Fitting a Nanobody to a Mixed Greasy and Charged Surface on a Response Regulator

The surface considered here poses a common problem in binder design: greasy patches lie close to both acidic and basic side chains. A binder must cover the greasy parts with side chains of the right size while giving the charged groups suitable partners. The target is a bacterial response regulator from Pseudomonadota, a member of a family that typically passes on signals through phosphorylation of an aspartate. The binder is a nanobody, a single antibody domain that makes contact mainly through three loops, CDR1 to CDR3. The structures and the binding outcomes below were all computed, not measured, and would need experiments to confirm them.

Target sequence: MVLDDDPFVTDLVSRELRNASYRIRVANDVDAAFELLTCHQVGVVLSDQSMPKLTGTEFLGRVKQLYPQTVRLLFSAYRNFELATAAINLGAVHHFLTKPWNPNELNQLIAQAFTTHARMAWRSPACSNELALSLCRKAPTS
Starting binder sequence: QVQLVETGGGLVQPGGSLRLSCTASGFPIKNHIMTWYRQAPGKQRELVAVITRKGNPTNYTDSVRGRFTISRDNTKNMVYLQMNSLKPEDTAVYYCNVFTSKSWGQGTQVTVSS

Predicted complex (target, then binder):
Amino acid sequence: MVLDDDPFVTDLVSRELRNASYRIRVANDVDAAFELLTCHQVGVVLSDQSMPKLTGTEFLGRVKQLYPQTVRLLFSAYRNFELATAAINLGAVHHFLTKPWNPNELNQLIAQAFTTHARMAWRSPACSNELALSLCRKAPTS
Amino acid sequence: QVQLVETGGGLVQPGGSLRLSCTASGFPIKNHIMTWYRQAPGKQRELVAVITRKGNPTNYTDSVRGRFTISRDNTKNMVYLQMNSLKPEDTAVYYCNVFTSKSWGQGTQVTVSS
């Protein structure tokens, strides 16, 4: 999943990843992003840092508590070594990428993140795709 | 004047049950993802449960999964937390909030003690 409040950024990332072997889901606000996490099996979240309501690090901290097997990536407009180091040391973020980005670095980072997710899911088989689908099937017709 | 008031806390024995209520005033909860947090003495506030705007799906931290149930009634502007099989580790002040809010109410004390 890609979370950024700028639709131009999410559209550009989706185009750069269009030939990838994984599904791209886009969210332009933290509430929409969180609802996607509850309804879908999301292995990787790439979240912008500078957003209304919650920062990326605040949002990803909440993702960690509820979706510990989702790989959490931070996407920032400026290289911020102190921010990235603090977020990684607190365990809120697995990895960090700067804007503007190199498309090859983005592709490699996402591929590595899915490898990490597969290892985490393999170690915790009780957190299967069936559980996520079951939760979404419980959504009532209006 | 936007307000969230938590009620229903108390003292219970291990294995007991409590139902917490959260009453919202000054805004309709129907447009918000709602949460329960808890804070044990000397610890940071932790997220416990979350419920989507339509009431499904829900999610929980691993420590309460299968024991706690979050629900909402948008017509009454209320959120609930049904807590079953309570353990001493569940002792905390429980807070209701909007998912994106950083402002906190008074909370309601839950104490699980033999």

Residues are numbered sequentially along each chain, not by an antibody scheme. Every replacement was made in the binder.

In the starting model, the binder's Ile33 (CDR1) sat against the target's Asp31, Phe34 and Glu35, and its Phe99 (CDR3) against the target's Phe34, Phe59 and Arg62. Two salt bridges flanked this greasy center, from the binder's Arg53 (CDR2) to the target's Glu35 and from its Lys102 (CDR3) to the target's Glu58. Framework residues Tyr37 and Leu47 met the target's Arg62, and the rest of CDR2 lay along the target's Phe34, Thr38, Cys39, Leu66 and Tyr67. Each step below changed one residue of the best design so far.

The first step was Gly55Glu, in CDR2. With Glu55 introduced, the predicted affinity of the binder for the target rose, and the replacement was carried forward. Glycine has no side chain, whereas glutamate brings a flexible one with a negative charge. Neither residue had a steady contact with the target in the models, so the contacts do not explain the gain.

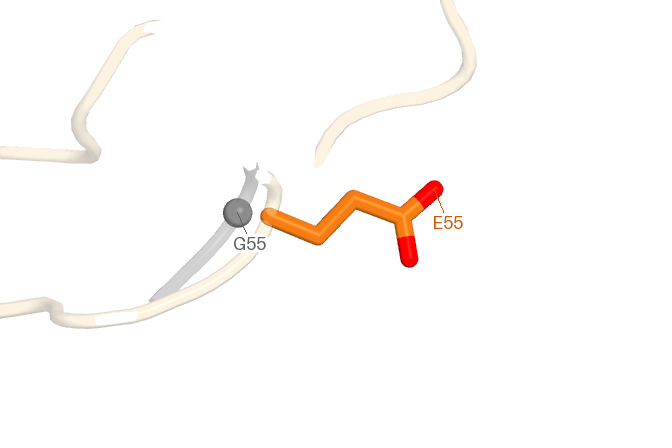
Close-up of Gly55Glu, with the old side chain in gray and the new one in orange; no target residue is close enough to be drawn. Only one of the repeated predictions is pictured each time, with dashes for its possible hydrogen bonds; the description keeps to bonds found in a majority of the models.

The next step was Lys102Trp, in CDR3. Following this replacement, the complex was predicted to be far less stable, so Lys102 was kept. The lysine had lain against the target's Glu58 and formed a salt bridge with it. For Trp102 the modelling gave no placement that could be trusted. A likely reason for the loss is that tryptophan, being uncharged, cannot replace the salt bridge.

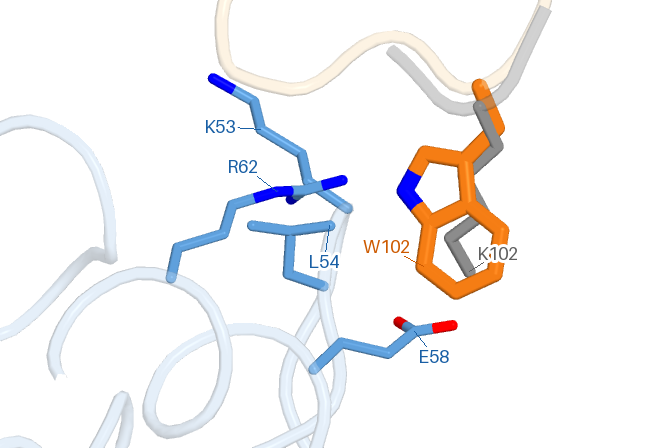
Close-up of Lys102Trp, the variant laid onto the earlier design's pose, with the target's Lys53, Leu54, Glu58 and Arg62.

Phe99Arg, in CDR3, followed. Computed against the best design so far, it was strongly negative for binding, and Phe99 stayed. The phenylalanine had touched the target's Val30, Phe34, Phe59 and Arg62, and its backbone had hydrogen-bonded to Arg62. No reliable position emerged for Arg99. Placing a positive charge in a largely greasy spot, close to the target's own Arg62, probably cost binding.

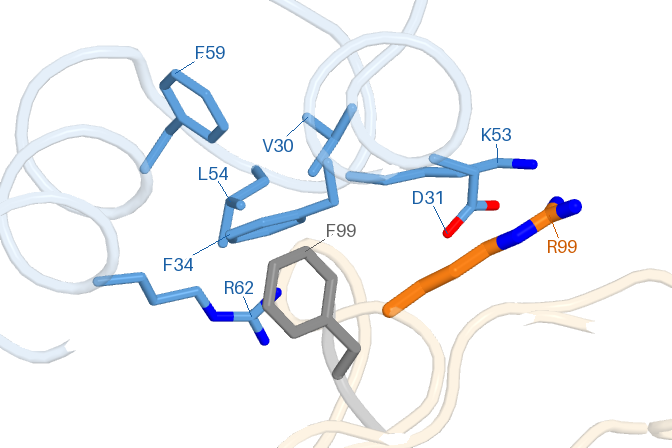
Close-up of Phe99Arg, with the target's Val30, Asp31, Phe34, Lys53, Leu54, Phe59 and Arg62.

The step after that was Ile33Phe, in CDR1. By prediction the replacement was classified as strongly affinity-reducing, and it was dropped. Ile33 had rested on the target's Asp31, Phe34 and Glu35, but the model could not place Phe33 with confidence. Both side chains are greasy, so polarity is not the issue; the larger aromatic ring may simply not fit the space that isoleucine fills.

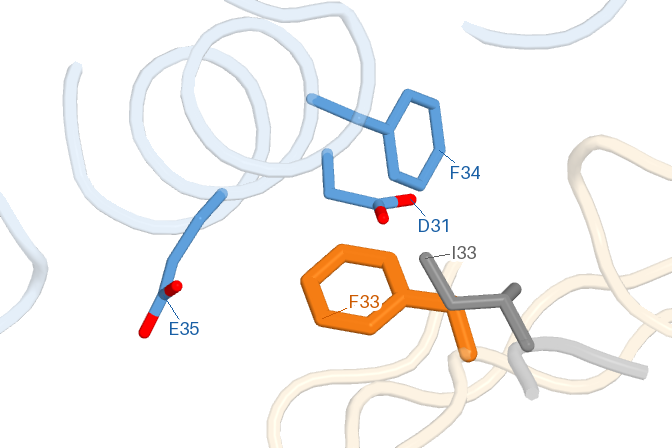
Close-up of Ile33Phe, with the target's Asp31, Phe34 and Glu35.

Thr100Lys, in CDR3, came next. With Lys100 introduced, the predicted affinity of the binder for the target fell, and Thr100 was retained. The threonine had touched only the target's Lys53. The lysine reached further, to the target's Val30 and Asp31, and formed a salt bridge with Asp31, yet it also stood close to Lys53. Repulsion between the two lysines may have outweighed the new salt bridge, a reminder that an added contact is not always a gain.

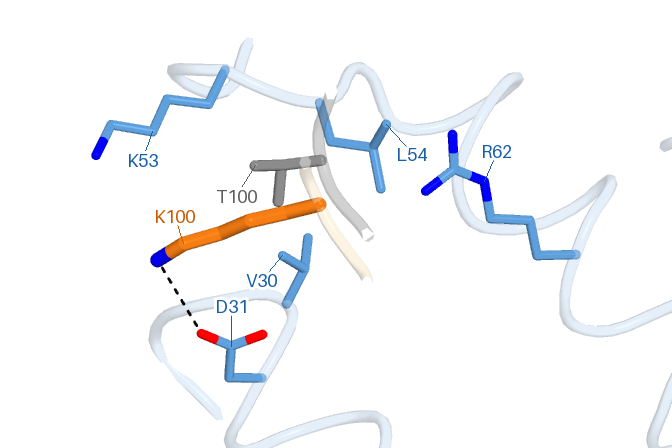
Close-up of Thr100Lys, with the target's Val30, Asp31, Lys53, Leu54 and Arg62.

Val50Ala, in CDR2, was then made. Following this replacement, the complex was predicted to be more stable, and Ala50 joined Glu55 in the best design so far. Val50 had touched the target's Phe34 and Leu66; the smaller alanine kept only Phe34. Elsewhere, the binder's Phe99 gained a contact with the target's Leu54. Perhaps the smaller side chain let the surrounding residues settle more closely, though the models do not prove it.

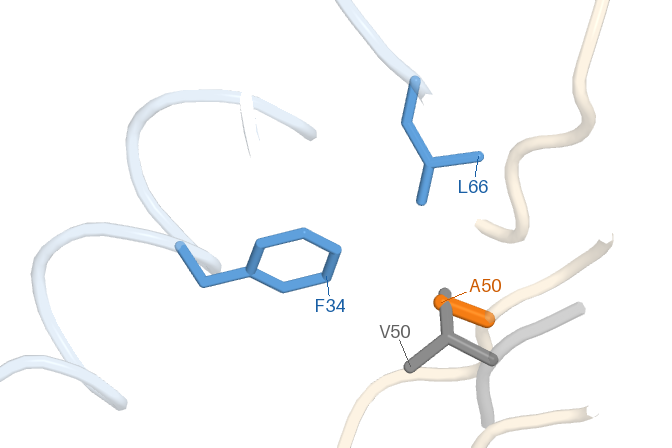
Close-up of Val50Ala, with the target's Phe34 and Leu66.

Arg53Asn, also in CDR2, was the following step. Computed against the best design so far, it was negative for binding, and Arg53 was kept. The arginine had formed a salt bridge with the target's Glu35, and its backbone had hydrogen-bonded to the same residue. Asn53 made only slight contact with Glu35. Asparagine is shorter and uncharged, so the lost salt bridge is the likely cause.

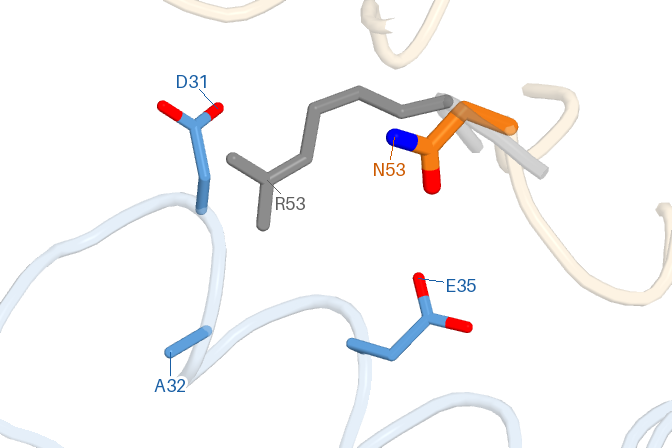
Close-up of Arg53Asn, with the target's Asp31, Ala32 and Glu35.

The work returned to CDR3 with Phe99Leu. The replacement was classified, again by prediction, as affinity-reducing, and it was not kept. Leu99 still touched the target's Phe34 and kept the backbone hydrogen bond to Arg62, but it lost the side-chain contacts with Leu54, Phe59 and Arg62. The binder's Thr100 gained a contact with the target's Val30. Leucine is greasy but smaller and not aromatic, so it probably covers less of this patch.

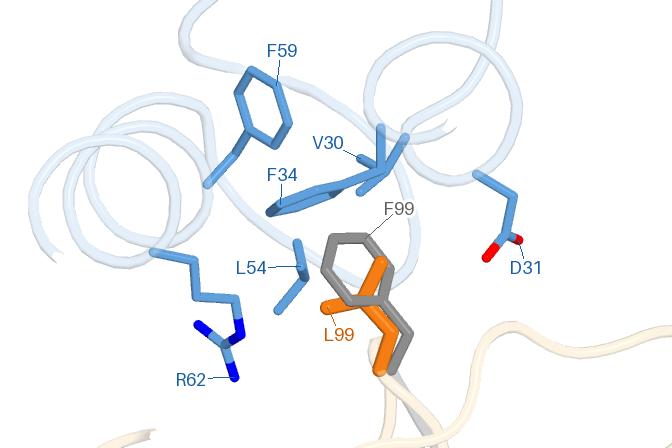
Close-up of Phe99Leu, with the target's Val30, Asp31, Phe34, Leu54, Phe59 and Arg62.

Ile33Tyr, in CDR1, was tried next. With Tyr33 introduced, the predicted affinity of the binder for the target fell sharply, and Ile33 remained. The isoleucine's contacts were still those with the target's Asp31, Phe34 and Glu35, and Tyr33 found no dependable position. As with phenylalanine at this site, the size of the aromatic ring is the simplest explanation.

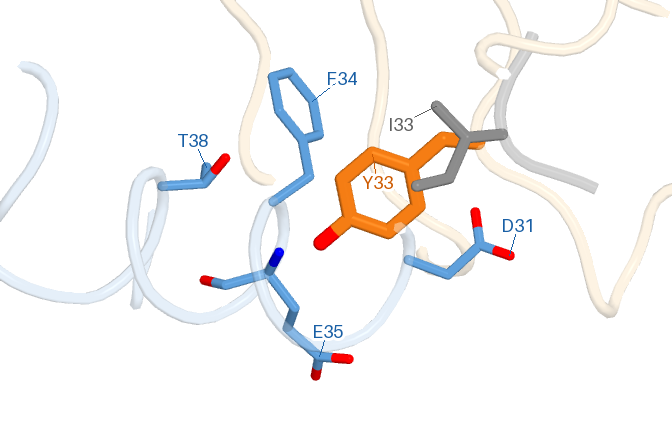
Close-up of Ile33Tyr, with the target's Asp31, Phe34, Glu35 and Thr38.

Phe99Tyr, in CDR3, came after it. Following this replacement, the complex was predicted to be far less stable, and Phe99 was kept. The phenylalanine was touching the target's Phe34, Leu54, Phe59 and Arg62, with its backbone hydrogen bond to Arg62 in place. Tyr99 could not be placed reliably. Tyrosine keeps the ring and adds only a hydroxyl, so this polar group is presumably what the greasy surroundings tolerate poorly.

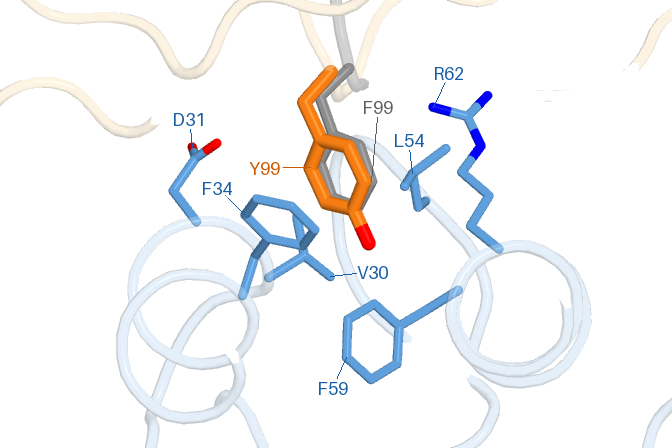
Close-up of Phe99Tyr, with the target's Val30, Asp31, Phe34, Leu54, Phe59 and Arg62.

Glu55Asp, in CDR2, tested a shorter acid at the position first changed from glycine. Computed against the best design so far, it was flat for binding, and Glu55 was left in place. Glu55 had only a marginal contact with the target's Ser142, and Asp55 had an equally marginal one with Ala139. Both side chains carry a negative charge, which may be why exchanging them made little difference.

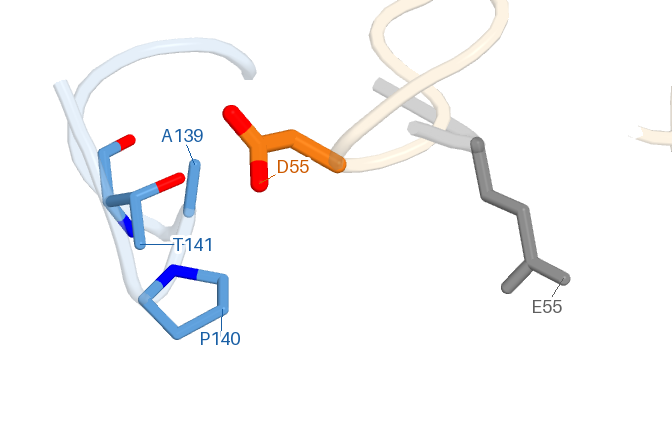
Close-up of Glu55Asp, the old binder laid onto the new pose, with the target's Ala139, Pro140 and Thr141.

The next step was Pro57Arg, at the far side of CDR2. The replacement was classified as affinity-enhancing by prediction, and it was carried forward. Pro57 had touched the target's Thr38 and Leu135. Arg57 kept Thr38, gave up Leu135, and gained Cys39 and Cys136. The longer arginine side chain can reach across more of this surface, which probably accounts for at least part of the gain.

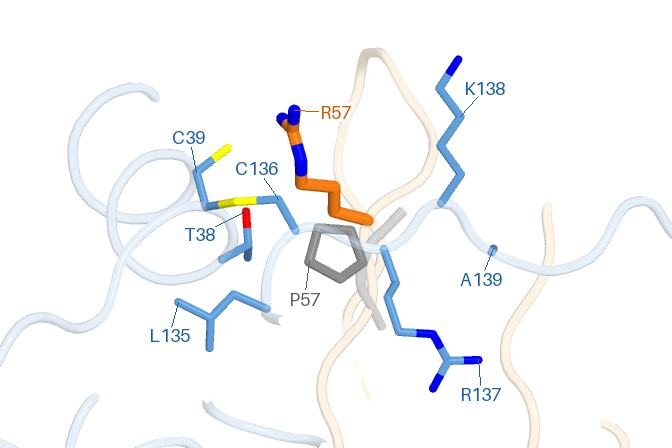
Close-up of Pro57Arg, with the target's Thr38, Cys39, Leu135, Cys136, Arg137, Lys138 and Ala139.

Asn59Asp, also in CDR2, followed. With Asp59 introduced, the predicted affinity of the binder for the target rose, and the replacement entered the best design so far. Asn59 had hydrogen-bonded to the backbone of the target's Leu66 and to Tyr67, which it also touched. Asp59 kept both interactions with Tyr67 but lost the one with Leu66. Losing a hydrogen bond does not explain a gain, so the reason remains open.

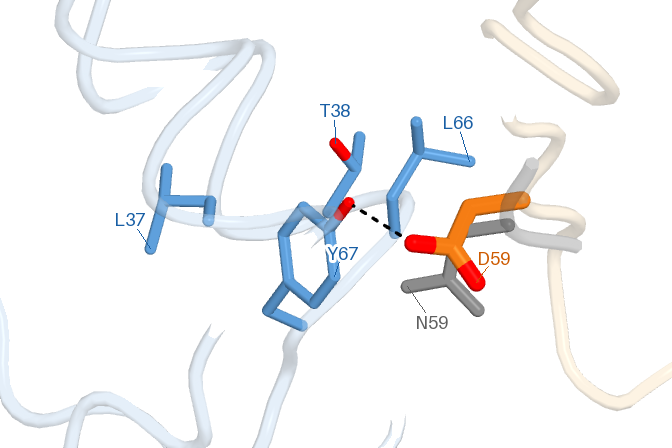
Close-up of Asn59Asp, with the target's Leu37, Thr38, Leu66 and Tyr67.

Ile33Glu brought a charged side chain to CDR1. Following this replacement, the complex was predicted to be far less stable, and Ile33 was kept. Its contacts with the target's Asp31, Phe34 and Glu35 had not changed, while Glu33 had no trustworthy placement. A negative charge set beside two acidic target residues would be expected to meet repulsion.

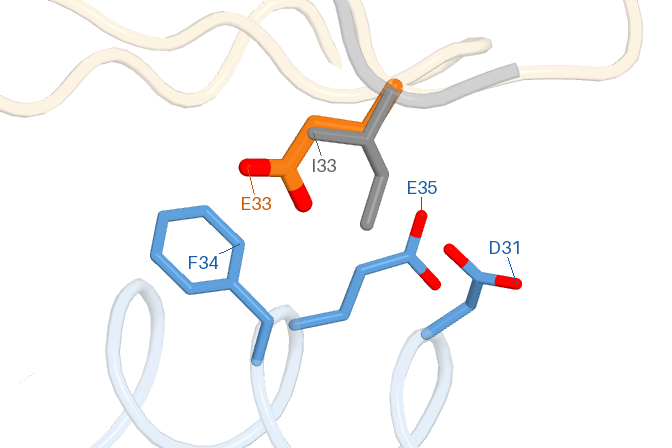
Close-up of Ile33Glu, the variant laid onto the earlier design's pose, with the target's Asp31, Phe34 and Glu35.

Ile33Phe was then repeated, now in a binder that also carried Ala50, Arg57 and Asp59. Computed against the best design so far, it was again strongly negative for binding, and it was set aside. Once more the model gave Phe33 no reliable position against the target's Asp31, Phe34 and Glu35. The nearby changes in CDR2 had evidently not made room for the ring, if size is indeed the obstacle.

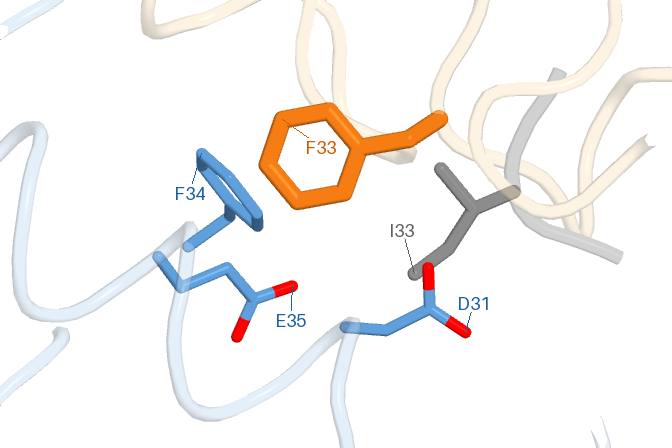
Close-up of Ile33Phe in the later design, with the target's Asp31, Phe34 and Glu35.

Phe99Glu, in CDR3, was also made. The replacement was classified by prediction as strongly affinity-reducing, and Phe99 stayed. Glu99 had no dependable placement in the model. Its charge is opposite to that of the target's Arg62, yet any such attraction did not rescue it, probably because a charged group sits badly among the target's Phe34, Leu54 and Phe59.

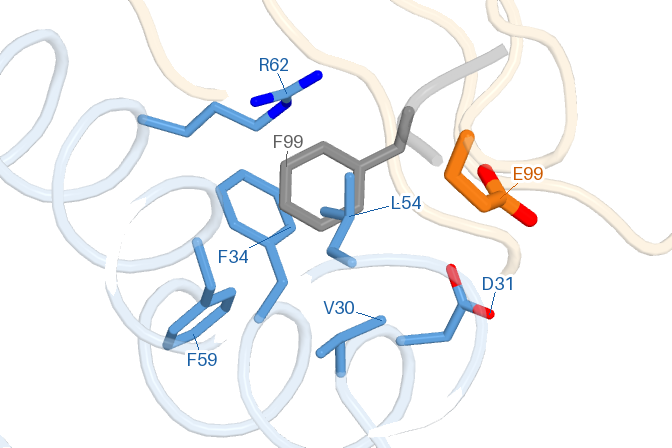
Close-up of Phe99Glu, the variant laid onto the earlier design's pose, with the target's Val30, Asp31, Phe34, Leu54, Phe59 and Arg62.

The best design overall therefore carried four replacements: Gly55Glu, Val50Ala, Pro57Arg and Asn59Asp. It was predicted to bind far better than the starting design, although its modelled interface is only moderately confident.

Final binder sequence: QVQLVETGGGLVQPGGSLRLSCTASGFPIKNHIMTWYRQAPGKQRELVAAITRKENRTDYTDSVRGRFTISRDNTKNMVYLQMNSLKPEDTAVYYCNVFTSKSWGQGTQVTVSS

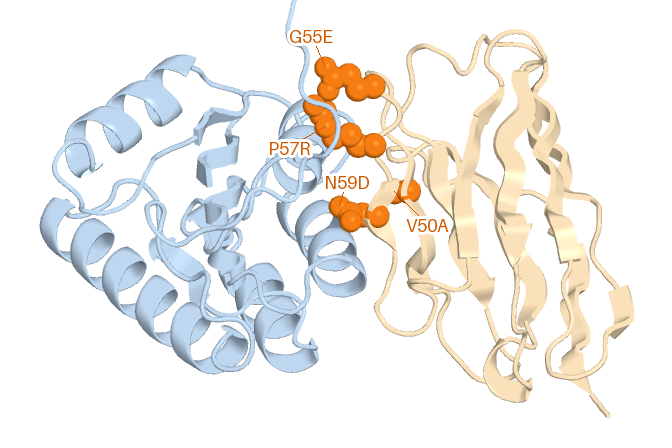
The whole final complex, with the target in pale blue, the binder in pale orange, and the side chains that differ from the start as orange spheres.

Taken together, the predictions favor a binder with a greasy center and well-placed charges around it. At position 99 they favor phenylalanine, which lies against the target's Phe34, Leu54, Phe59 and Arg62. Leucine was a partial substitute, while tyrosine, arginine and glutamate fared much worse, so polar or charged groups are best avoided there. At position 33 they favor isoleucine against the target's Asp31, Phe34 and Glu35; aromatic rings and a negative charge were both strongly disfavored.

Around this center, a positive side chain suits the places facing the target's acids: Arg53 opposite Glu35, and Lys102 opposite Glu58. Their uncharged replacements, asparagine and tryptophan, were both predicted to weaken binding. Position 100, beside the target's Lys53, is better left as a small, uncharged threonine than changed to lysine.

In CDR2, the predictions favor a small alanine at 50, a long arginine at 57 across the target's Thr38, Cys39 and Cys136, and an aspartate at 59 beside Tyr67. An acid at 55 was preferred to glycine, with glutamate and aspartate about equal. In the final model Glu55 lies against the target's Lys138, a sensible pairing of charges, but that contact was absent from the earlier models and may not be the cause of the gain. The reasons for the gains at 55 and 59 are the least certain of these lessons, and would be good places to begin experimental tests.